Interviewer: The target is RNA-free ribonuclease P from Hyperthermus butylicus: MAEARLQRLLRVYVLDTSALTDTRLRSLLGSGSLDEAVRRFAELIASVRIAYGVEVYMPPTVYEEARRFLLSNGVTVQSFEALAAWITIKPPTRHEIRIPASIVRDYVEEVRARLARGLRVAEEHVRRAFEAGGLYAAETASREARREKLGAIIRGLRERYREATRHGMLDSVEDLDAVLLALEVRGVLVSNDEGVRRFAEALGVISIDPPKFISVLQGLLRHSKTGGVAREEAHSTS

The starting antibody Fv, numbered sequentially along each chain, is: VH: EVQLLESGGGLVQPGGSLRLSCAASGFTFSDYAMSWVRQAPGKGLEWVSAISGSGGYTYYADSVKGRFTISRDNSKNTLYLQMNSLRAEDTAVYYCARHGEYVSDYYFDYWGQGTLVTVSS VL: NFMLTQPHSVSESPGKTVTISCTRSSGDIASNYVQWYQQRPGSSPTTVIYEDNQRPSGVPDRFSGSIDSSSNSASLTISGLKTEDEADYYCQSYDYSDLVVFGGGTKLTVL

In silico complex, binder last:
Amino acid sequence: MAEARLQRLLRVYVLDTSALTDTRLRSLLGSGSLDEAVRRFAELIASVRIAYGVEVYMPPTVYEEARRFLLSNGVTVQSFEALAAWITIKPPTRHEIRIPASIVRDYVEEVRARLARGLRVAEEHVRRAFEAGGLYAAETASREARREKLGAIIRGLRERYREATRHGMLDSVEDLDAVLLALEVRGVLVSNDEGVRRFAEALGVISIDPPKFISVLQGLLRHSKTGGVAREEAHSTS
Amino acid sequence: EVQLLESGGGLVQPGGSLRLSCAASGFTFSDYAMSWVRQAPGKGLEWVSAISGSGGYTYYADSVKGRFTISRDNSKNTLYLQMNSLRAEDTAVYYCARHGEYVSDYYFDYWGQGTLVTVSS
Amino acid sequence: NFMLTQPHSVSESPGKTVTISCTRSSGDIASNYVQWYQQRPGSSPTTVIYEDNQRPSGVPDRFSGSIDSSSNSASLTISGLKTEDEADYYCQSYDYSDLVVFGGGTKLTVL
């Protein structure tokens, strides 16, 4: 028989906001509503905590973001509090965490590249606005038509600027806190955000997406209930 | 004088592996992002992969993702491409290309001479 | 994803002017820089135009690049055509999801 496949290091998980807002949550937990899915998620986390000592963490910044999202989308306070009771809310100890200088340098290089891309998007939209202004002056377009055209150009600029500068990048302090906490507690990061996972993995933090997280936890409970040959090895953290 | 010299090409069977190298000289290697670009016989150019100056960020074309790994050793001024699970459609001349400084993410200002990879039974 | 479409071949007499088109299938051609590469038979590519219309040092000023937003295309223009200009020409661009795309290539024949 192969050795026990679950390592002791896989007893600690850190959630980012995407782990609670993933649109697949309802289907993965067999639920007709988001409120029911949250209750079933709470039951799942509670069960693995009790049976195996699996710990689930979340930074306060992620907690507040997830709370606002879930309550705004029809989750009751009671269901959210039932979930929160099984999650440890802990800020990363930011002043004690160390990150290799090469990782910081790579991040700075990526920010510079994305700022340059954003500038090119802005320059193109300035050119479009200049050309549109010339056409409307020659065609005697109404002031309302000119304002509508300018508005469309500005909306296009904002959309493409956001795409050029933020796609696939770690760009919020909430996401950074999740990564830092996972590094500090030596936990597995649960996220569907590619930029967050890429940054975490560069720091040596193992990451999985929310569907895989749910599948892992469900698999642990199936083995517990069957009483099969599956083994759970004790795991200490400090 | 900027120089890029690829090596490691050859004949390999489908499913096999090969590692390409690109020796760089004439510039500060760690300041420049690098790419691999390939060209199948009688066909056009196809971008394969890119790596940041420090090696911290890597990018792959969908056709090679999961099978190829780009890396670099800045202490040796060398770019690498590890190719696994090779297929007949990977048969090509592989070029090492340097990205232009700061002005474009994907302007390739210098190219090597290429190394031929043939995937055939 | 997007594609860059070039004519398969173009031909022209020495001394004349040729224009090679490069049409982008989706997304705005002007939002990302276009490069042009020359490849002579048996040789590696070399850059003749970068950032839409810039020439590297050593490239003659008879090579020029332009962008036409109305047709969503880029063009490489070679004036005063010489027999040494006979080569394959590739346009290239990218998007902000780190997708890098070459055109299919245009064989220029100088008759």

Designer: All structures and binding effects here are predictions, not measurements, and may be mistaken.

Interviewer: With H: and L: marking the heavy and light chains, and target residues unprefixed, the first step is D to S at position H:105, in CDR-H3. What happens?

Designer: No predicted change. The antibody has no reliable placement on the target with or without this acid, so the starting design remains our reference.

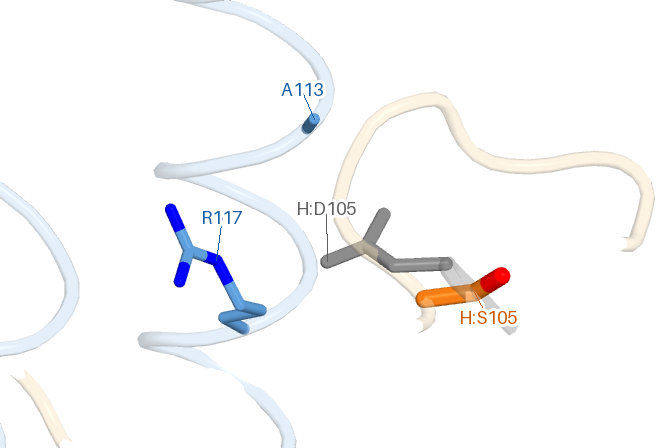
D to S at H:105, with the old side chain gray, the new one orange, and target A113 and R117 blue. In every panel, a dashed line is a polar contact in that particular model; the text goes by what most predictions agree on, which may be fewer bonds.

Interviewer: And S to D at position L:31, in CDR-L1?

Designer: The prediction is just as poor. Adding this charge alone yields no trustworthy pose, and the mutation is dropped.

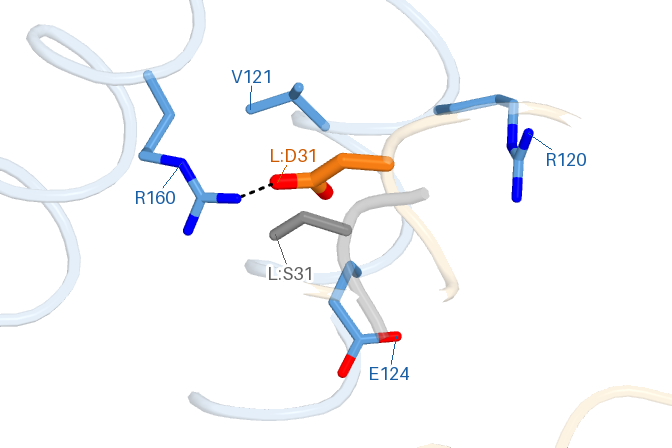
S to D at L:31, with target R120, V121, E124 and R160.

Interviewer: What about D to S at position L:28, N to D at L:53 and D to N at L:98?

Designer: Again, no predicted difference. The mutations span all three light-chain loops, but the placement stays uncertain, leaving no contacts to interpret. None is kept.

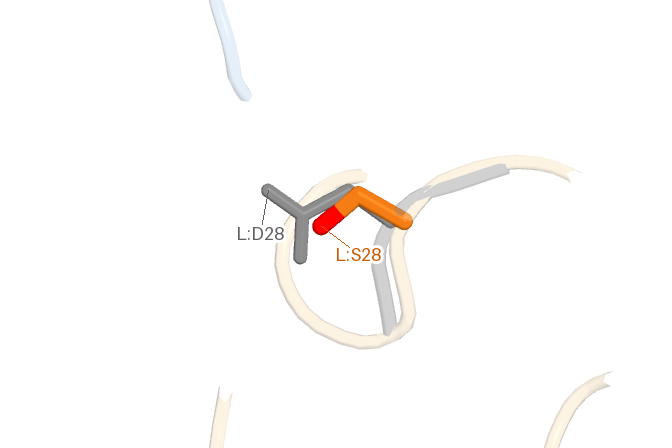
D to S at L:28, with the old binder laid onto the new pose.

Interviewer: Next, S to K at position H:52, S to R at H:104 and S to D at L:31?

Designer: A large predicted gain, and a new reference with a defined pose. H:K52, in CDR-H2, lies against D106 and forms a salt bridge with E110. L:D31 touches V121 and pairs with R160. H:R104, in CDR-H3, makes no lasting contact. Matching both an acidic and a basic patch plausibly orients the antibody, but L:D31 was insufficient alone, and the credit cannot be divided.

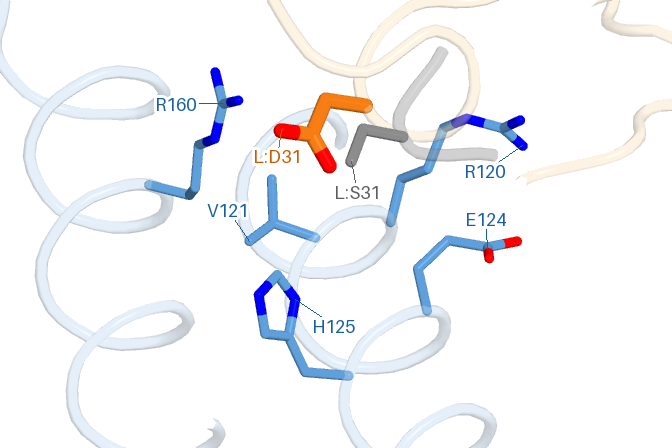
S to D at L:31, with target R120, V121, E124, H125 and R160.

Interviewer: How about Y to V at position H:57 with Y to L at H:102?

Designer: That pair brings a large predicted loss and is discarded. H:Y57, in CDR-H2, rested against D106, R198 and A202, while H:Y102, in CDR-H3, touched E109 and hydrogen-bonded to R112. With smaller aliphatic side chains, the pose becomes unreliable. Lost ring packing may be responsible, though neither mutation is isolated.

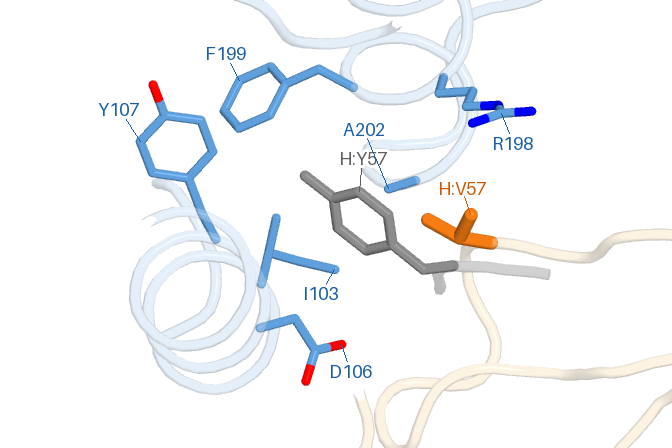
Y to V at H:57, with target D106, Y107, R198, F199 and A202.

Interviewer: What of T to K at position H:58, G to S at H:100 and Y to G at H:102?

Designer: A predicted gain, so all three enter the reference. H:58 only grazes R198 either way, and H:100 has no stable contact. H:G102 gives up the tyrosine's contacts, while neighboring H:V103 gains one with A116. Glycine may let the loop settle differently. Since H:Y102 is dispensable here, I suspect H:57 in the previous loss.

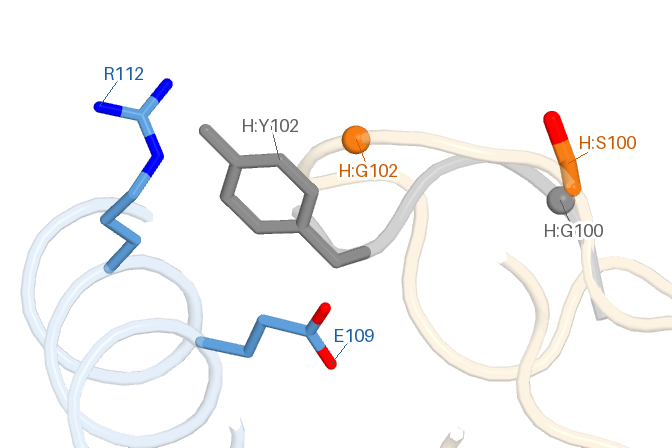
Y to G at H:102 and G to S at H:100, with target E109 and R112.

Interviewer: And Y to W at position H:57 alone?

Designer: It gives a predicted loss, so tyrosine stays. Tryptophan retains the contacts with D106, Y107, R198, F199 and A202, and adds I103. However, the hydrogen bond from H:Y59 to E110 disappears, as does a backbone hydrogen bond between L:D31 and R120. The bulkier ring may shift the overall fit.

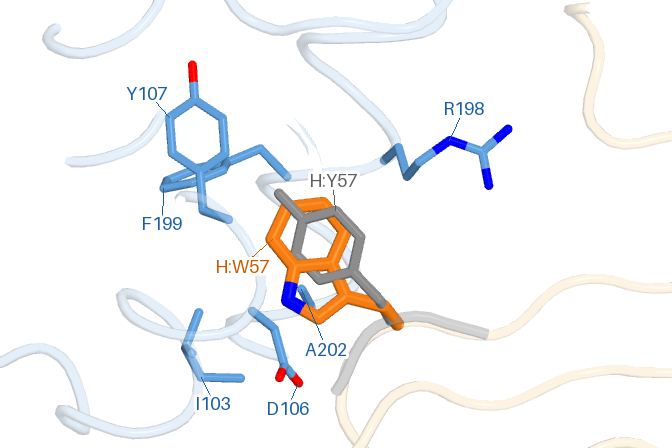
Y to W at H:57, with target I103, D106, Y107, R198, F199 and A202.

Interviewer: Suppose we combine K to R at position H:52, Y to T at H:57 and D to Y at L:31?

Designer: Another predicted loss, and the reference holds. H:R52 preserves the E110 salt bridge and adds a hydrogen bond to the D106 backbone. But H:T57 reaches only R198, and L:Y31 trades the R160 salt bridge for packing around V121, E124 and H125 and a hydrogen bond to R128. Those additions probably cannot repay the missing ring and charge pair.

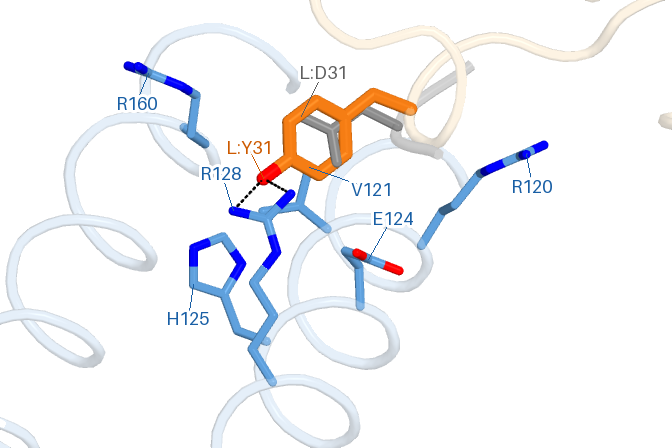
D to Y at L:31, with target V121, E124, H125, R128 and R160.

Interviewer: What does G to K at position L:27, in CDR-L1, do?

Designer: The prediction is about level, so it is not adopted. Where glycine had no steady partner, lysine pairs with E163, but it also lies against the positive R160. Attraction and repulsion may cancel.

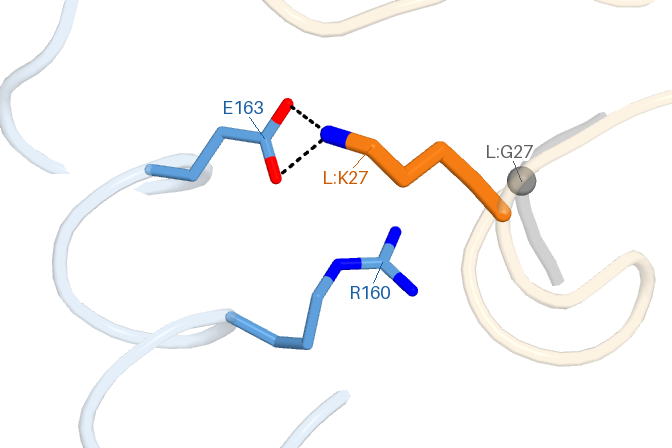
G to K at L:27, with target R160 and E163.

Interviewer: And that same mutation with S to D at position H:30 and Y to F at H:57?

Designer: Together they produce a predicted gain and become the reference. H:F57 exchanges Y107 for I103 and retains its other partners, and H:S54 also reaches I103. A ring without the hydroxyl may suit this partly hydrophobic patch. L:K27 again pairs with E163, and H:D30, in CDR-H1, merely brushes R105, as serine did. No single mutation can claim the gain. The H:Y59 bond to E110 vanishes here too, so it seems inessential.

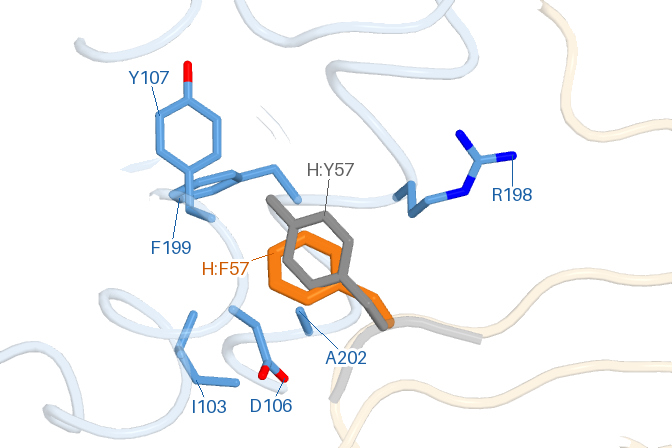
Y to F at H:57, with target I103, D106, Y107, R198, F199 and A202.

Interviewer: Now G to R at position H:53 with D to H at L:31?

Designer: Essentially no predicted change, and neither is kept. H:G53 hardly met D106, whereas arginine bridges to E109, though close to the like-charged R105. Meanwhile H:K52 loses its packing, and L:H31 touches V121, E124 and R160 without the aspartate's salt bridge. Framework H:K65 gains a bridge to E194. It looks like an even trade.

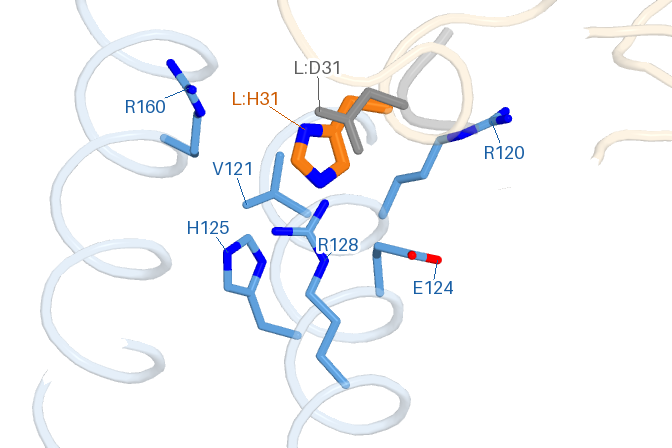
D to H at L:31, with target R120, V121, E124 and R160.

Interviewer: How does V to W at position L:100, in CDR-L3, fare?

Designer: This step is a predicted gain and is carried forward. Neither residue holds a target contact, so the effect is presumably indirect. H:V103 now meets A113 and H:Y106 meets R117, suggesting that the larger side chain repositions CDR-H3. L:D98 is no longer near the like-charged E110, although H:D105 now is.

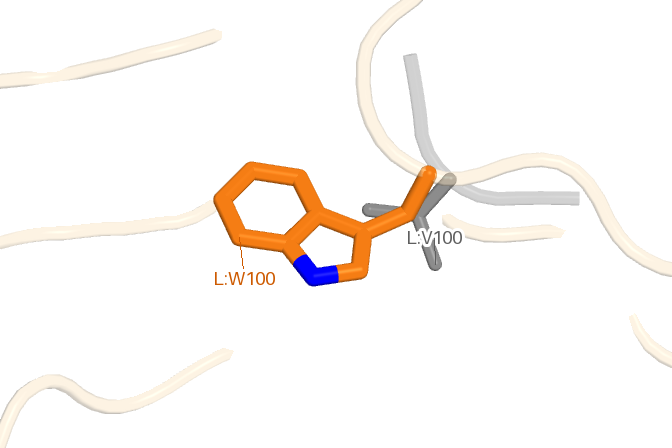
V to W at L:100, with no target residue close enough to draw.

Interviewer: And S to K at position H:54, in CDR-H2?

Designer: A predicted loss, so serine remains. It fits against S102 and I103 and hydrogen-bonds to D106. Lysine keeps a backbone bond to D106 but loses the side-chain bond and puts positive charge beside R105. The salt bridge from H:D31 to R105 also goes. This spot seems to suit a small polar residue.

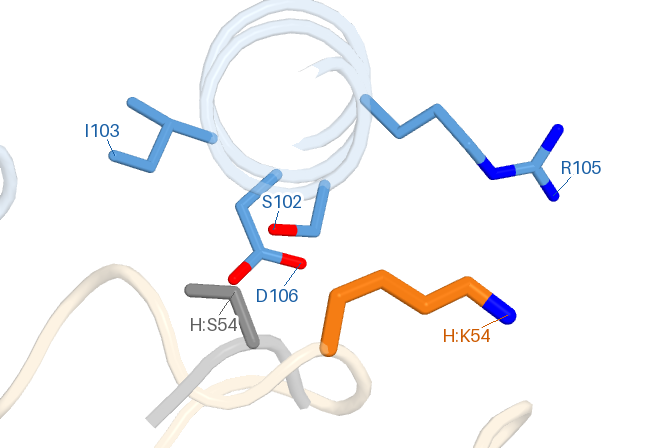
S to K at H:54, with target S102, I103, R105 and D106.

Interviewer: What about D to S at position H:30, H to D at H:99 and W to V at L:100?

Designer: The result is a predicted loss, leaving the reference intact. H:30 loses its faint touch on R105, and the other two positions have no stable contacts before or after, so direct contacts explain little. H:Y106 leaves R117 and L:D98 returns near E110, consistent with undoing the tryptophan's effect, though the heavy-chain mutations may contribute.

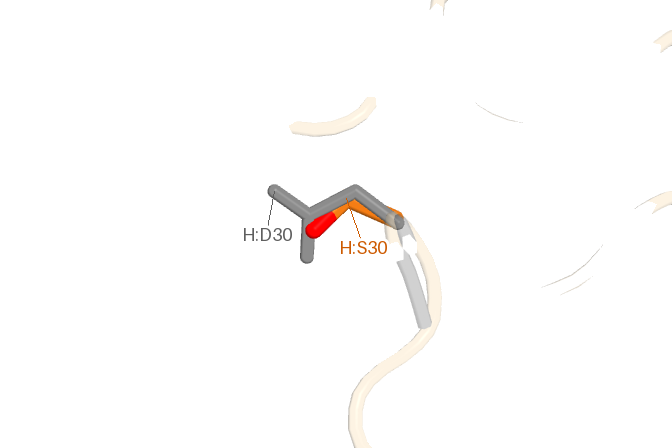
D to S at H:30, with no target residue close enough to draw.

Interviewer: Which design is best overall?

Designer: The reference established by V to W at L:100, a large predicted gain over the start, with a confidently modelled interface: VH: EVQLLESGGGLVQPGGSLRLSCAASGFTFDDYAMSWVRQAPGKGLEWVSAIKGSGGFKYYADSVKGRFTISRDNSKNTLYLQMNSLRAEDTAVYYCARHSEGVRDYYFDYWGQGTLVTVSS VL: NFMLTQPHSVSESPGKTVTISCTRSSKDIADNYVQWYQQRPGSSPTTVIYEDNQRPSGVPDRFSGSIDSSSNSASLTISGLKTEDEADYYCQSYDYSDLWVFGGGTKLTVL

It carries H:D30, H:K52, H:F57, H:K58, H:S100, H:G102, H:R104, L:K27, L:D31 and L:W100.

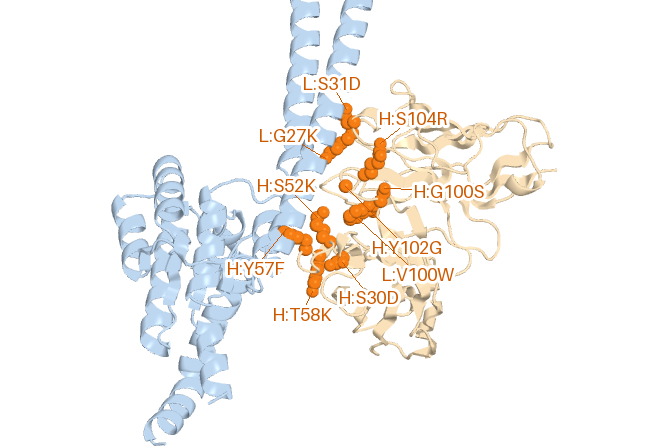
The final complex, with the target pale blue, the binder pale orange and side chains that differ from the start as orange spheres.

Interviewer: So what does this target want from a binder?

Designer: The predictions favor charges matched patch by patch along its helices: positive H:K52 at E110, negative H:D31 at R105, and acidic L:D28, L:D31 and L:D52 facing the basic cluster of R120, R128 and R160. They favor small, polar H:S54 at D106 and a phenyl ring at H:57 against I103, R198, F199 and A202. H:V103 and H:Y106 supply packing around A113 and R117, apparently helped by bulky L:W100.

They argue against tryptophan at H:57 and lysine at H:54 and, less certainly because other mutations came along, against shrinking H:57 to valine or threonine. A new salt bridge appears to offer little when it also lands beside a like charge.